# Reading the interface of a minibinder against Immunity protein 53

On the bacterial Immunity protein 53, helices and strands meet to form a patch of aromatic and aliphatic side chains, bordered by polar and charged groups. A 63-residue minibinder with three helices is modelled across this surface. Every structure and binding outcome here comes from computation, and none has been measured.

Target sequence: MWIPISLKKLENLILSGELELEDELLNFWNLIKIEPRKWQEEEYGDEGGGFWVVAIFGNEVIYYNDIEDGFNISEYKTYGQIREYHCSQSELNWTVIGLYERIKIKN

Starting binder: SDFTPEQIRKLAELIFRLQREAGATADESQMVADDLKAASPRAAQAELFAAFLQEFVDELKAQ

This is the structural model for those sequences.
Amino acid sequence: MWIPISLKKLENLILSGELELEDELLNFWNLIKIEPRKWQEEEYGDEGGGFWVVAIFGNEVIYYNDIEDGFNISEYKTYGQIREYHCSQSELNWTVIGLYERIKIKN
Amino acid sequence: SDFTPEQIRKLAELIFRLQREAGATADESQMVADDLKAASPRAAQAELFAAFLQEFVDELKAQ
């Protein structure tokens, strides 16, 4: 069993990532962010009470992987359930950039 | 620079379309809209975005 990040520490990581976002990226982040909420993840997350979801865009979420110490993107099908376990150690700003660039390509 | 109202509408429509394609229920789409509204800063873009999201959810509920 792993030890969950505290909400305060998570909020500091979010703030650090936000400070690196500018212009339309910051605007995009401000539209998709949520107050952090624990979602379930069956492979590893549930052993620590789930992972913190910090943003929702359509059928995808940005969550923090406490085991690997990084932000990741997962598709979801059922609200509250993360479908994809990823082990990226990315800071939030890089994760937001990655999501935004996928959207720009599709449009 | 700020997104235009048209860009905000297209973004909300894309989010809603992705949820519909993934099979989200109206209740699930409302929960997402609520989460986004709750975290939204008080800015014209965020308020407009929330309004468009609620409009799409309302249309789905009326079906």
């Amino acid at each position: 069993m792993w030890i969950p990040i505290s909400l305060k520490k998570l909020e500091n990581l979010i703030l650090s990532g936000e400070l690196e976002l500018e212009d339309e990226l910051l605007n995009f982040w401000n539209l998709i962010k949520i107050e952090p909420r624990k979602w379930q993840e069956e492979e590893y997350g549930d052993e620590g009470g789930g992972f913190w979801v910090v943003a929702i865009f359509g059928n995808e979420v940005i969550y923090y992987n406490d085991i690997e110490d990084g932000f990741n993107i997962s598709e979801y099908k059922t609200y509250g359930q993360i479908r994809e376990y990823h082990c990226s150690q990315s800071e939030l700003n890089w994760t937001v950039i990655g999501l935004y660039e996928r959207i720009k390509i599709k449009n | 620079s700020d997104f235009t109202p048209e860009q905000i509408r297209k973004l909300a429509e894309l989010i809603f379309r992705l949820q519909r394609e993934a099979g989200a229920t109206a209740d699930e789409s409302q929960m997402v809209a609520d989460d986004l509204k709750a975290a939204s800063p008080r800015a014209a873009q965020a308020e407009l975005f929330a309004a468009f999201l609620q409009e799409f959810v309302d249309e789905l509920k009326a079906q």

Each mutant is built on the running best, initially the starting binder, and compared with it. Mutations are carried forward only when predicted affinity rises.

## The binder's loops and second helix

What does F3E do in the binder's N-terminal loop?

Result: Predicted affinity falls sharply. Binder Phe3 rests against the target's Glu24, Asn27, Phe28 and Leu31, whereas Glu3 offers only a hydrogen bond to Asn27. A carboxylate is probably a poor match for a greasy patch with an acidic neighbour.

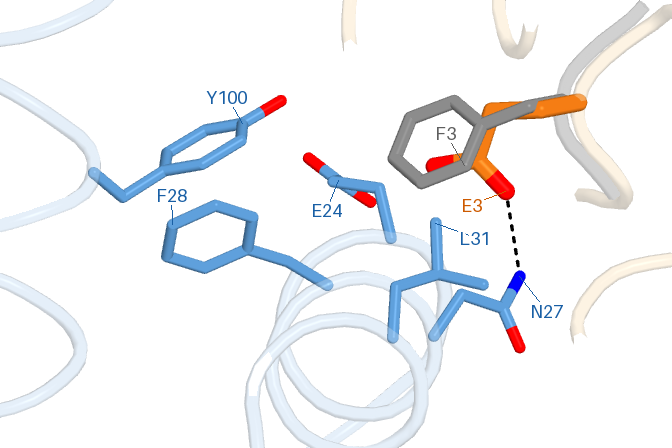
F3E beside target Glu24, Asn27, Phe28, Leu31 and Tyr100, with the old side chain gray, the new one orange and target residues blue. Here and below, any dashes link polar atoms that lie close in one sampled model; the description keeps to bonds found in a majority of the models.

How do two loop threonines, D2T+S40T, fare?

Result: The pair is predicted to be strongly deleterious. Before and after, binder positions 2 and 40 only graze the target, around Asn27 and Asn30. Binder Pro41 loses its contact with target Asn30, but that hardly explains so large a drop.

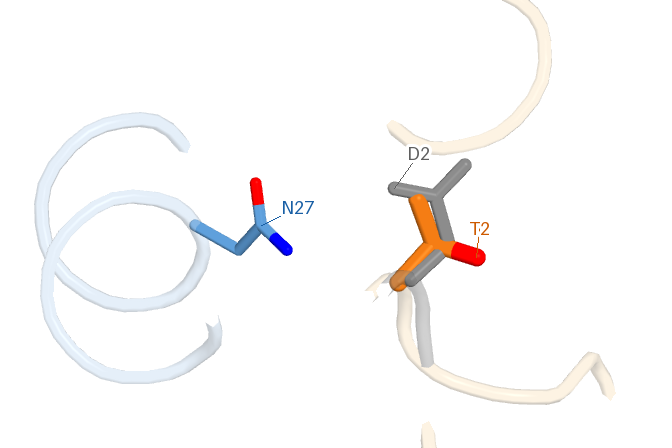
D2T near target Asn27.

What about E28D+L36M in the second helix?

Result: Predicted affinity falls. The shorter binder Asp28 keeps its hydrogen bond to the backbone of target Tyr79. Binder Met36 still meets target Ile32 but trades Ile34 for Ile56, and the following binder loop loses contacts with target Lys33 and Asn30. Either mutation could be responsible.

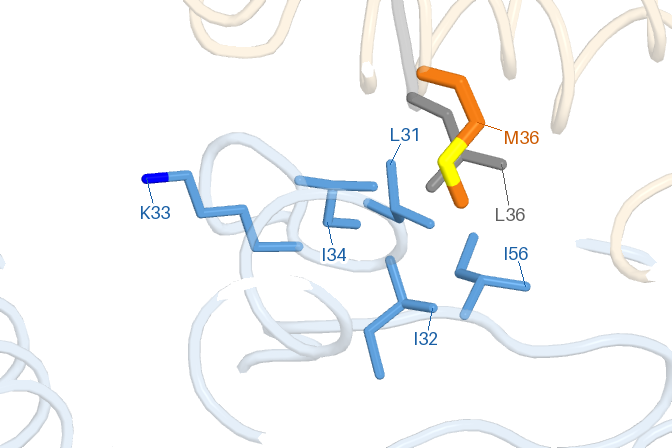
L36M among target Leu31, Ile32, Lys33, Ile34 and Ile56.

Does D35N, an acid-to-amide swap in the same helix, matter?

Result: It is predicted to be highly deleterious. Binder Asp35 touches target Ile34, forms a salt bridge with Arg37 and hydrogen-bonds to Tyr79. Asn35 merely leans on that tyrosine. The whole binder shifts, and its Leu11 and Leu14 leave target Phe57, so the cost may reflect this rearrangement as well as the local losses.

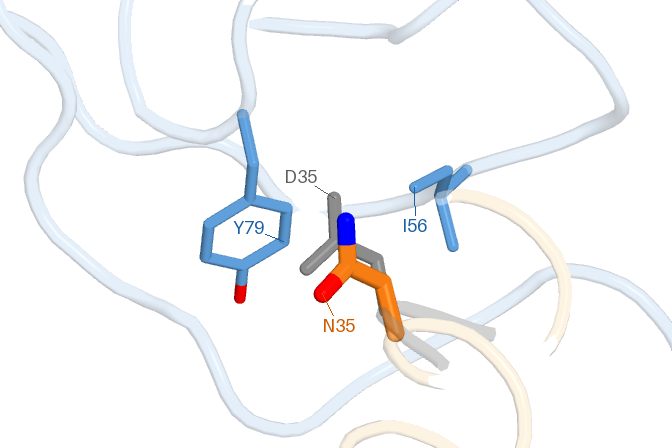
D35N with target Ile56 and Tyr79, the old binder superimposed on the new pose.

What happens with A22Y+L36E, one mutation in each of the first two helices?

Result: Predicted affinity drops steeply. Binder Ala22 normally skims target Asn59 and Lys77, while binder Leu36 sits against target Ile32 and Ile34. The mutant cannot be placed reliably, so its contacts are unknown. An acid among isoleucines and a bulky ring at position 22 are both plausible causes.

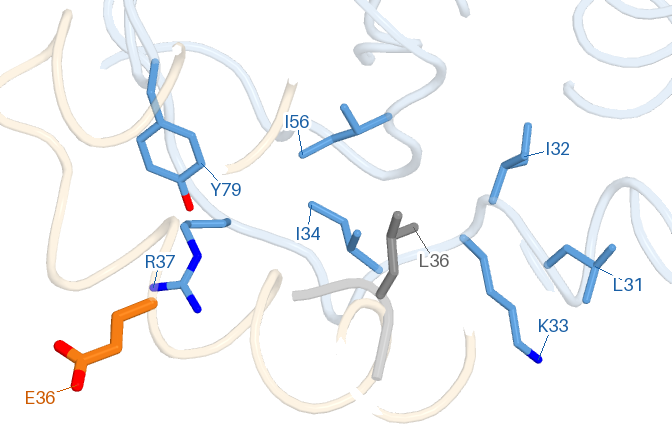
L36E overlaid on the earlier pose, with target Leu31, Ile32, Lys33, Ile34, Arg37, Ile56 and Tyr79.

## Around the first and third helices

What does A24L bring to the loop after the first helix?

Result: Predicted affinity rises markedly, and this mutant becomes the running best. Binder Ala24 has no consistent partner, but Leu24 reaches the target's Tyr76 and Lys77. The longer side chain likely extends the interface by covering the aromatic ring and the hydrocarbon part of the lysine.

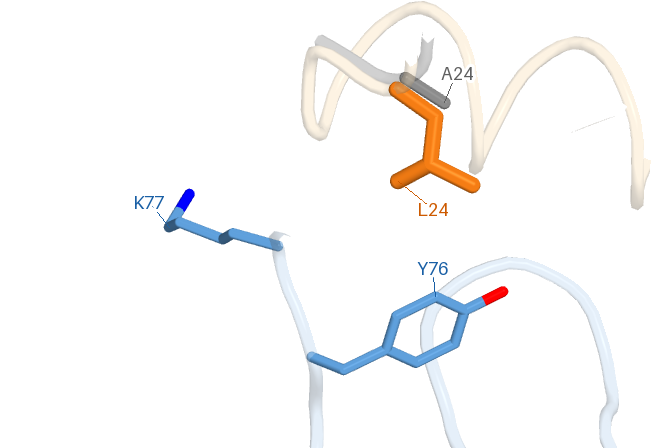
A24L beside target Tyr76 and Lys77.

Does moving a side-chain branch in the first helix, L11I, change anything?

Result: The mutation is predicted to be neutral. Binder residue 11 exchanges target Phe57 for Ile103, one hydrophobic partner for another. New contacts elsewhere, including binder Ile8 against target Leu31, bring no net gain.

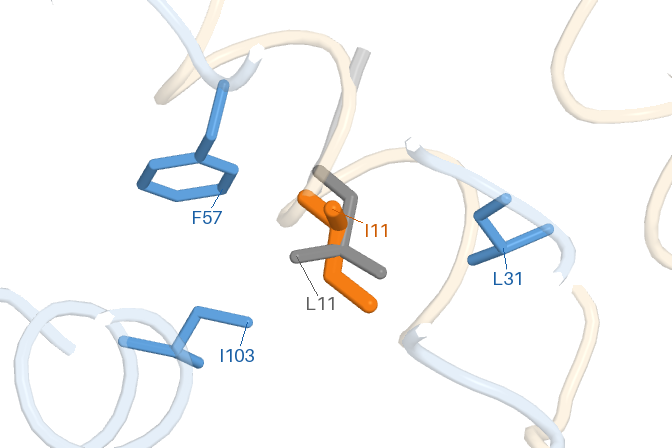
L11I with target Leu31, Phe57 and Ile103.

How does A46L fare in the third helix?

Result: It is predicted to be strongly deleterious. Binder Ala46 just brushes target Leu31, and Leu46 presses against it. Binder Gln19 gains a hydrogen bond to target Gly58, while binder Pro41 parts from target Asn30. The contacts give no clear explanation, though there may be too little room for leucine.

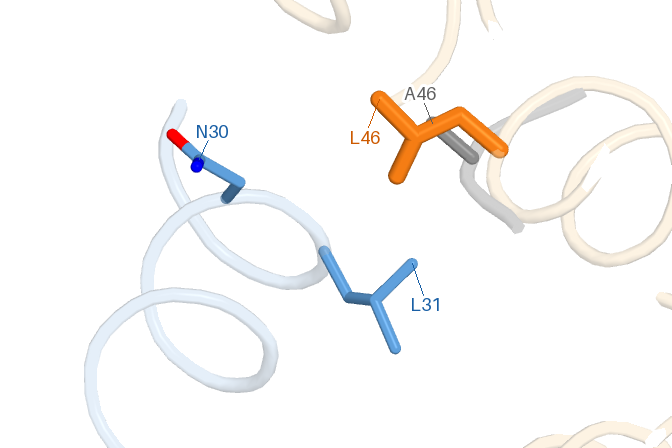
A46L next to target Asn30 and Leu31.

What follows from I15S+A43N, polar substitutions in the first helix and the loop before the third?

Result: The pair is predicted to be beneficial and joins A24L in the running best. Binder Ile15 lies against target Phe57 and Gly58. Ser15 keeps the Phe57 contact and hydrogen-bonds to the backbone of Gly58, which has no side chain to obstruct a small polar partner. Binder Asn43 makes a faint contact with target Asn30 that alanine lacked, and binder Leu18 and Phe49 pick up target Lys106 and Phe57, respectively. A closer fit may explain the gain, but neither mutation can be credited alone.

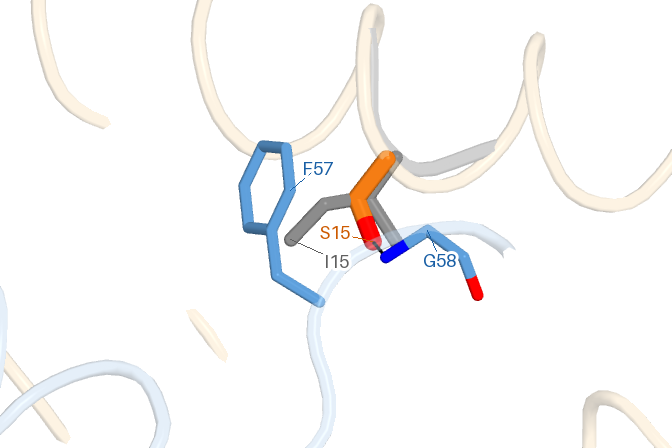
I15S beside target Phe57 and Gly58.

## The patch around target Phe28

What does F3Y, which adds a hydroxyl in the N-terminal loop, do?

Result: Predicted affinity holds steady. Binder Tyr3 preserves the ring's contacts with target Glu24, Asn27, Phe28 and Leu31 and adds a hydrogen bond to the Glu24 backbone. That bond may simply replace one to water.

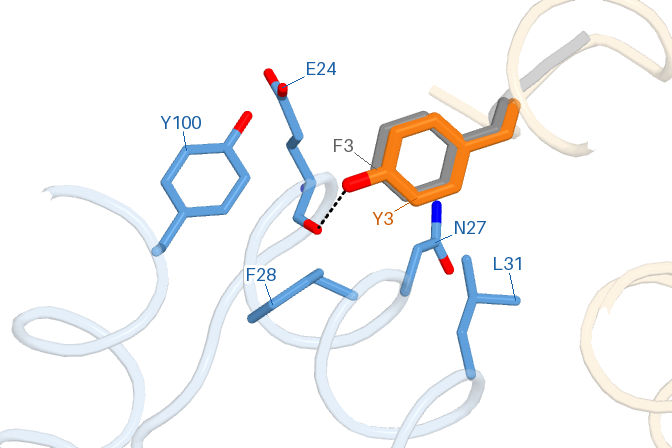
F3Y with target Glu24, Asn27, Phe28, Leu31 and Tyr100.

And a smaller side chain there, F3V?

Result: This is also predicted to be neutral. Binder Val3 gives up the ring's packing and only grazes target Asn27, while binder Ala46 settles against target Leu31. The ring looks dispensable in this background, which suggests that F3E suffers mainly from its charge.

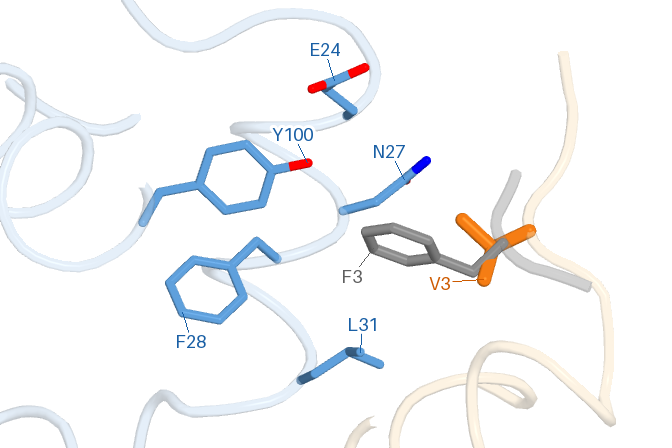
F3V with target Glu24, Asn27, Phe28, Leu31 and Tyr100.

## Target Gly58 and the rim

How does Q19Y, a ring on the first helix, compare?

Result: Predicted affinity is essentially unchanged. Binder Tyr19 stays against target Gly58 but lacks glutamine's hydrogen bond to its backbone. That bond appears optional, or is offset by small packing changes.

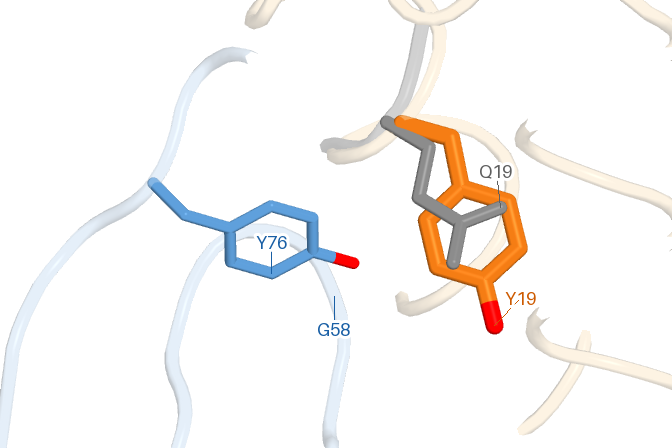
Q19Y near target Gly58 and Tyr76.

What about S15A+A38I, in the first and second helices?

Result: Together they are predicted to be neutral. Binder Ala15 retains target Phe57 but loses the Gly58 hydrogen bond, while binder Ile38 turns a glancing contact with target Glu35 into a fuller one. The effects may cancel, or small size may matter more than the hydroxyl at position 15.

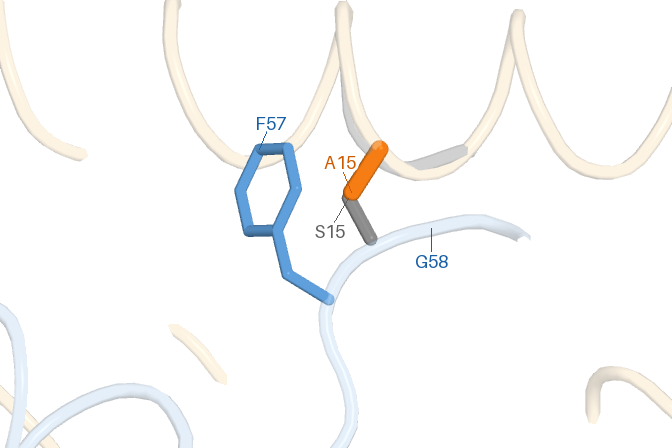
S15A beside target Phe57 and Gly58.

Does replacing charges in the N-terminal loop and first helix, D2N+R17Q, have an effect?

Result: Predicted affinity stays level. Binder residue 2 still only skims target Asn27, and binder residue 17 loses a marginal contact with target Lys106. Neither charge seems much involved in the interface.

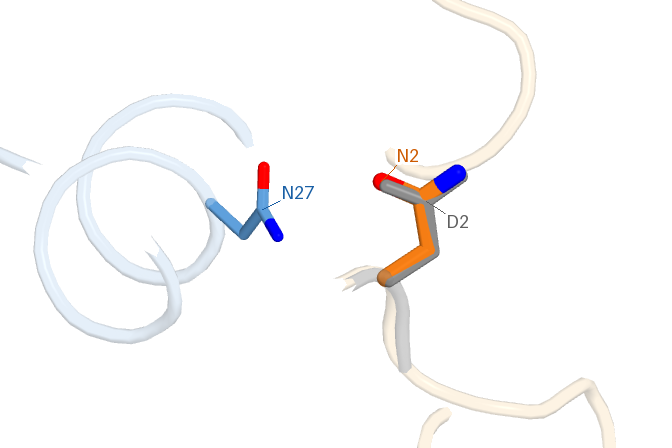
D2N near target Asn27.

What comes of L18I+M31Q, across the first two helices?

Result: The prediction is neutral. Binder residue 18 keeps target Gly58 and switches from Lys106 to Asn59. Binder Gln31 lies along target Tyr79 as methionine does, probably helped by its similar length. Contacts with target Asn107 and Lys77 lapse without evident cost.

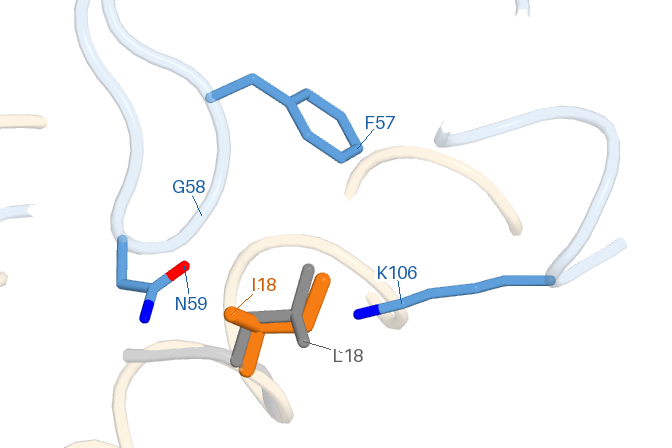
L18I among target Phe57, Gly58, Asn59 and Lys106.

What does A22S do at the end of the first helix?

Result: Predicted affinity hardly moves. Binder Ala22 rests on target Asn59 in the running best, and Ser22 hydrogen-bonds to it instead. This polar neighbour seems to accept either small residue.

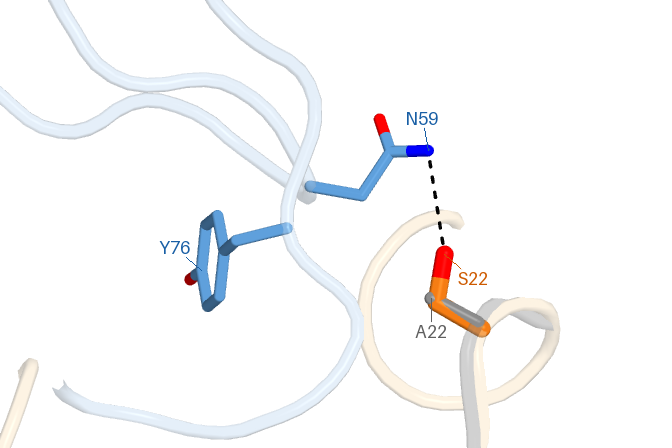
A22S with target Asn59 and Tyr76.

## The surface between target Ile32 and Tyr79

How does the second helix respond to M31Q+L36K?

Result: The combination is predicted to be neutral. Binder Gln31 again keeps target Tyr79. Binder Lys36 preserves leucine's contacts with target Ile32 and Ile34, adds Ile56, and hydrogen-bonds to the backbones of Ile32 and Ile56. Its hydrocarbon stem probably stands in for leucine while its amine finds carbonyl partners, which glutamate could not use.

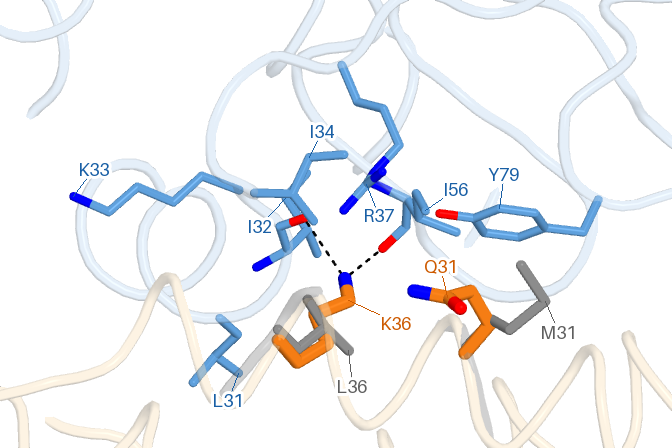
M31Q+L36K with target Leu31, Ile32, Lys33, Ile34, Arg37, Ile56 and Tyr79.

What happens with Q19H+D35L, on the first and second helices?

Result: Predicted affinity remains about the same. Binder His19 keeps glutamine's hydrogen bond to target Gly58. Binder Leu35 forfeits the salt bridge and hydrogen bond but nestles against target Ile34, Arg37 and Tyr79. Nonpolar packing may replace the polar bonds in a way that asparagine does not, although His19 could also contribute.

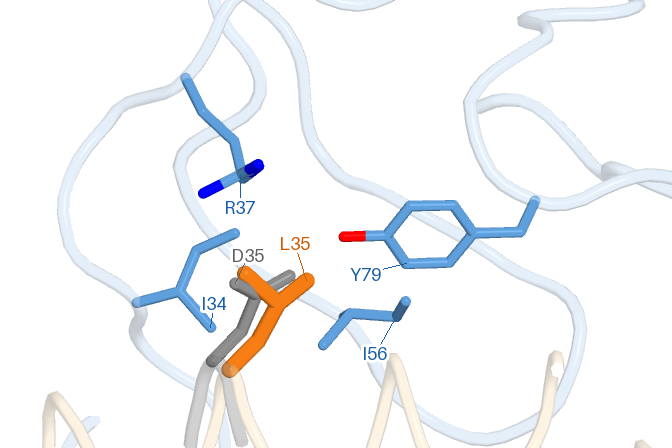
D35L among target Ile34, Arg37, Ile56 and Tyr79.

## The whole interface

The best design overall carries I15S+A24L+A43N. Its interface is modelled with confidence, and its predicted affinity is far above that of the start.

Final binder: SDFTPEQIRKLAELSFRLQREAGLTADESQMVADDLKAASPRNAQAELFAAFLQEFVDELKAQ

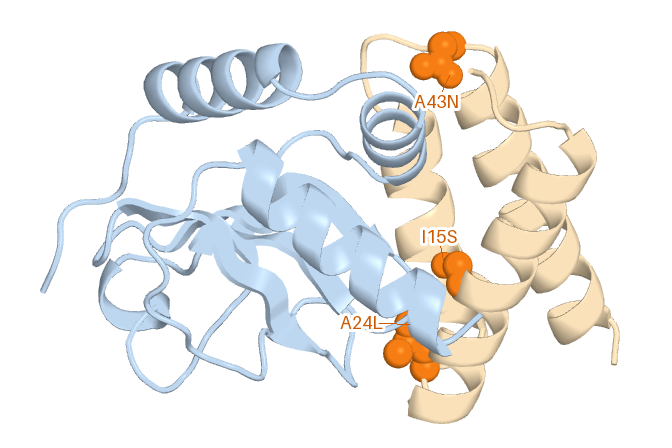
The final complex, with the target pale blue, the binder pale orange and side chains that differ from the start as orange spheres.

The predictions favor a hydrophobic centre: binder Leu11, Leu14 and Phe49 on target Phe57, and binder Val32 and Leu36 on the target's isoleucines. The clearest gain comes from leucine at binder position 24, reaching target Tyr76 and Lys77. A small residue at binder position 15, facing target Gly58, is favored in the company of binder Asn43.

Binder position 35 appears to need a side chain that engages target Ile34, Arg37 and Tyr79 together, as aspartate and leucine do. Position 36 accepts leucine or lysine, and position 3 accepts phenylalanine, tyrosine or valine. Extra hydrogen bonds at the rim earn little.

The predictions argue against Glu3, Asn35 and Leu46 in the binder, and against the pairs D2T+S40T, E28D+L36M and A22Y+L36E, whose individual effects remain unresolved.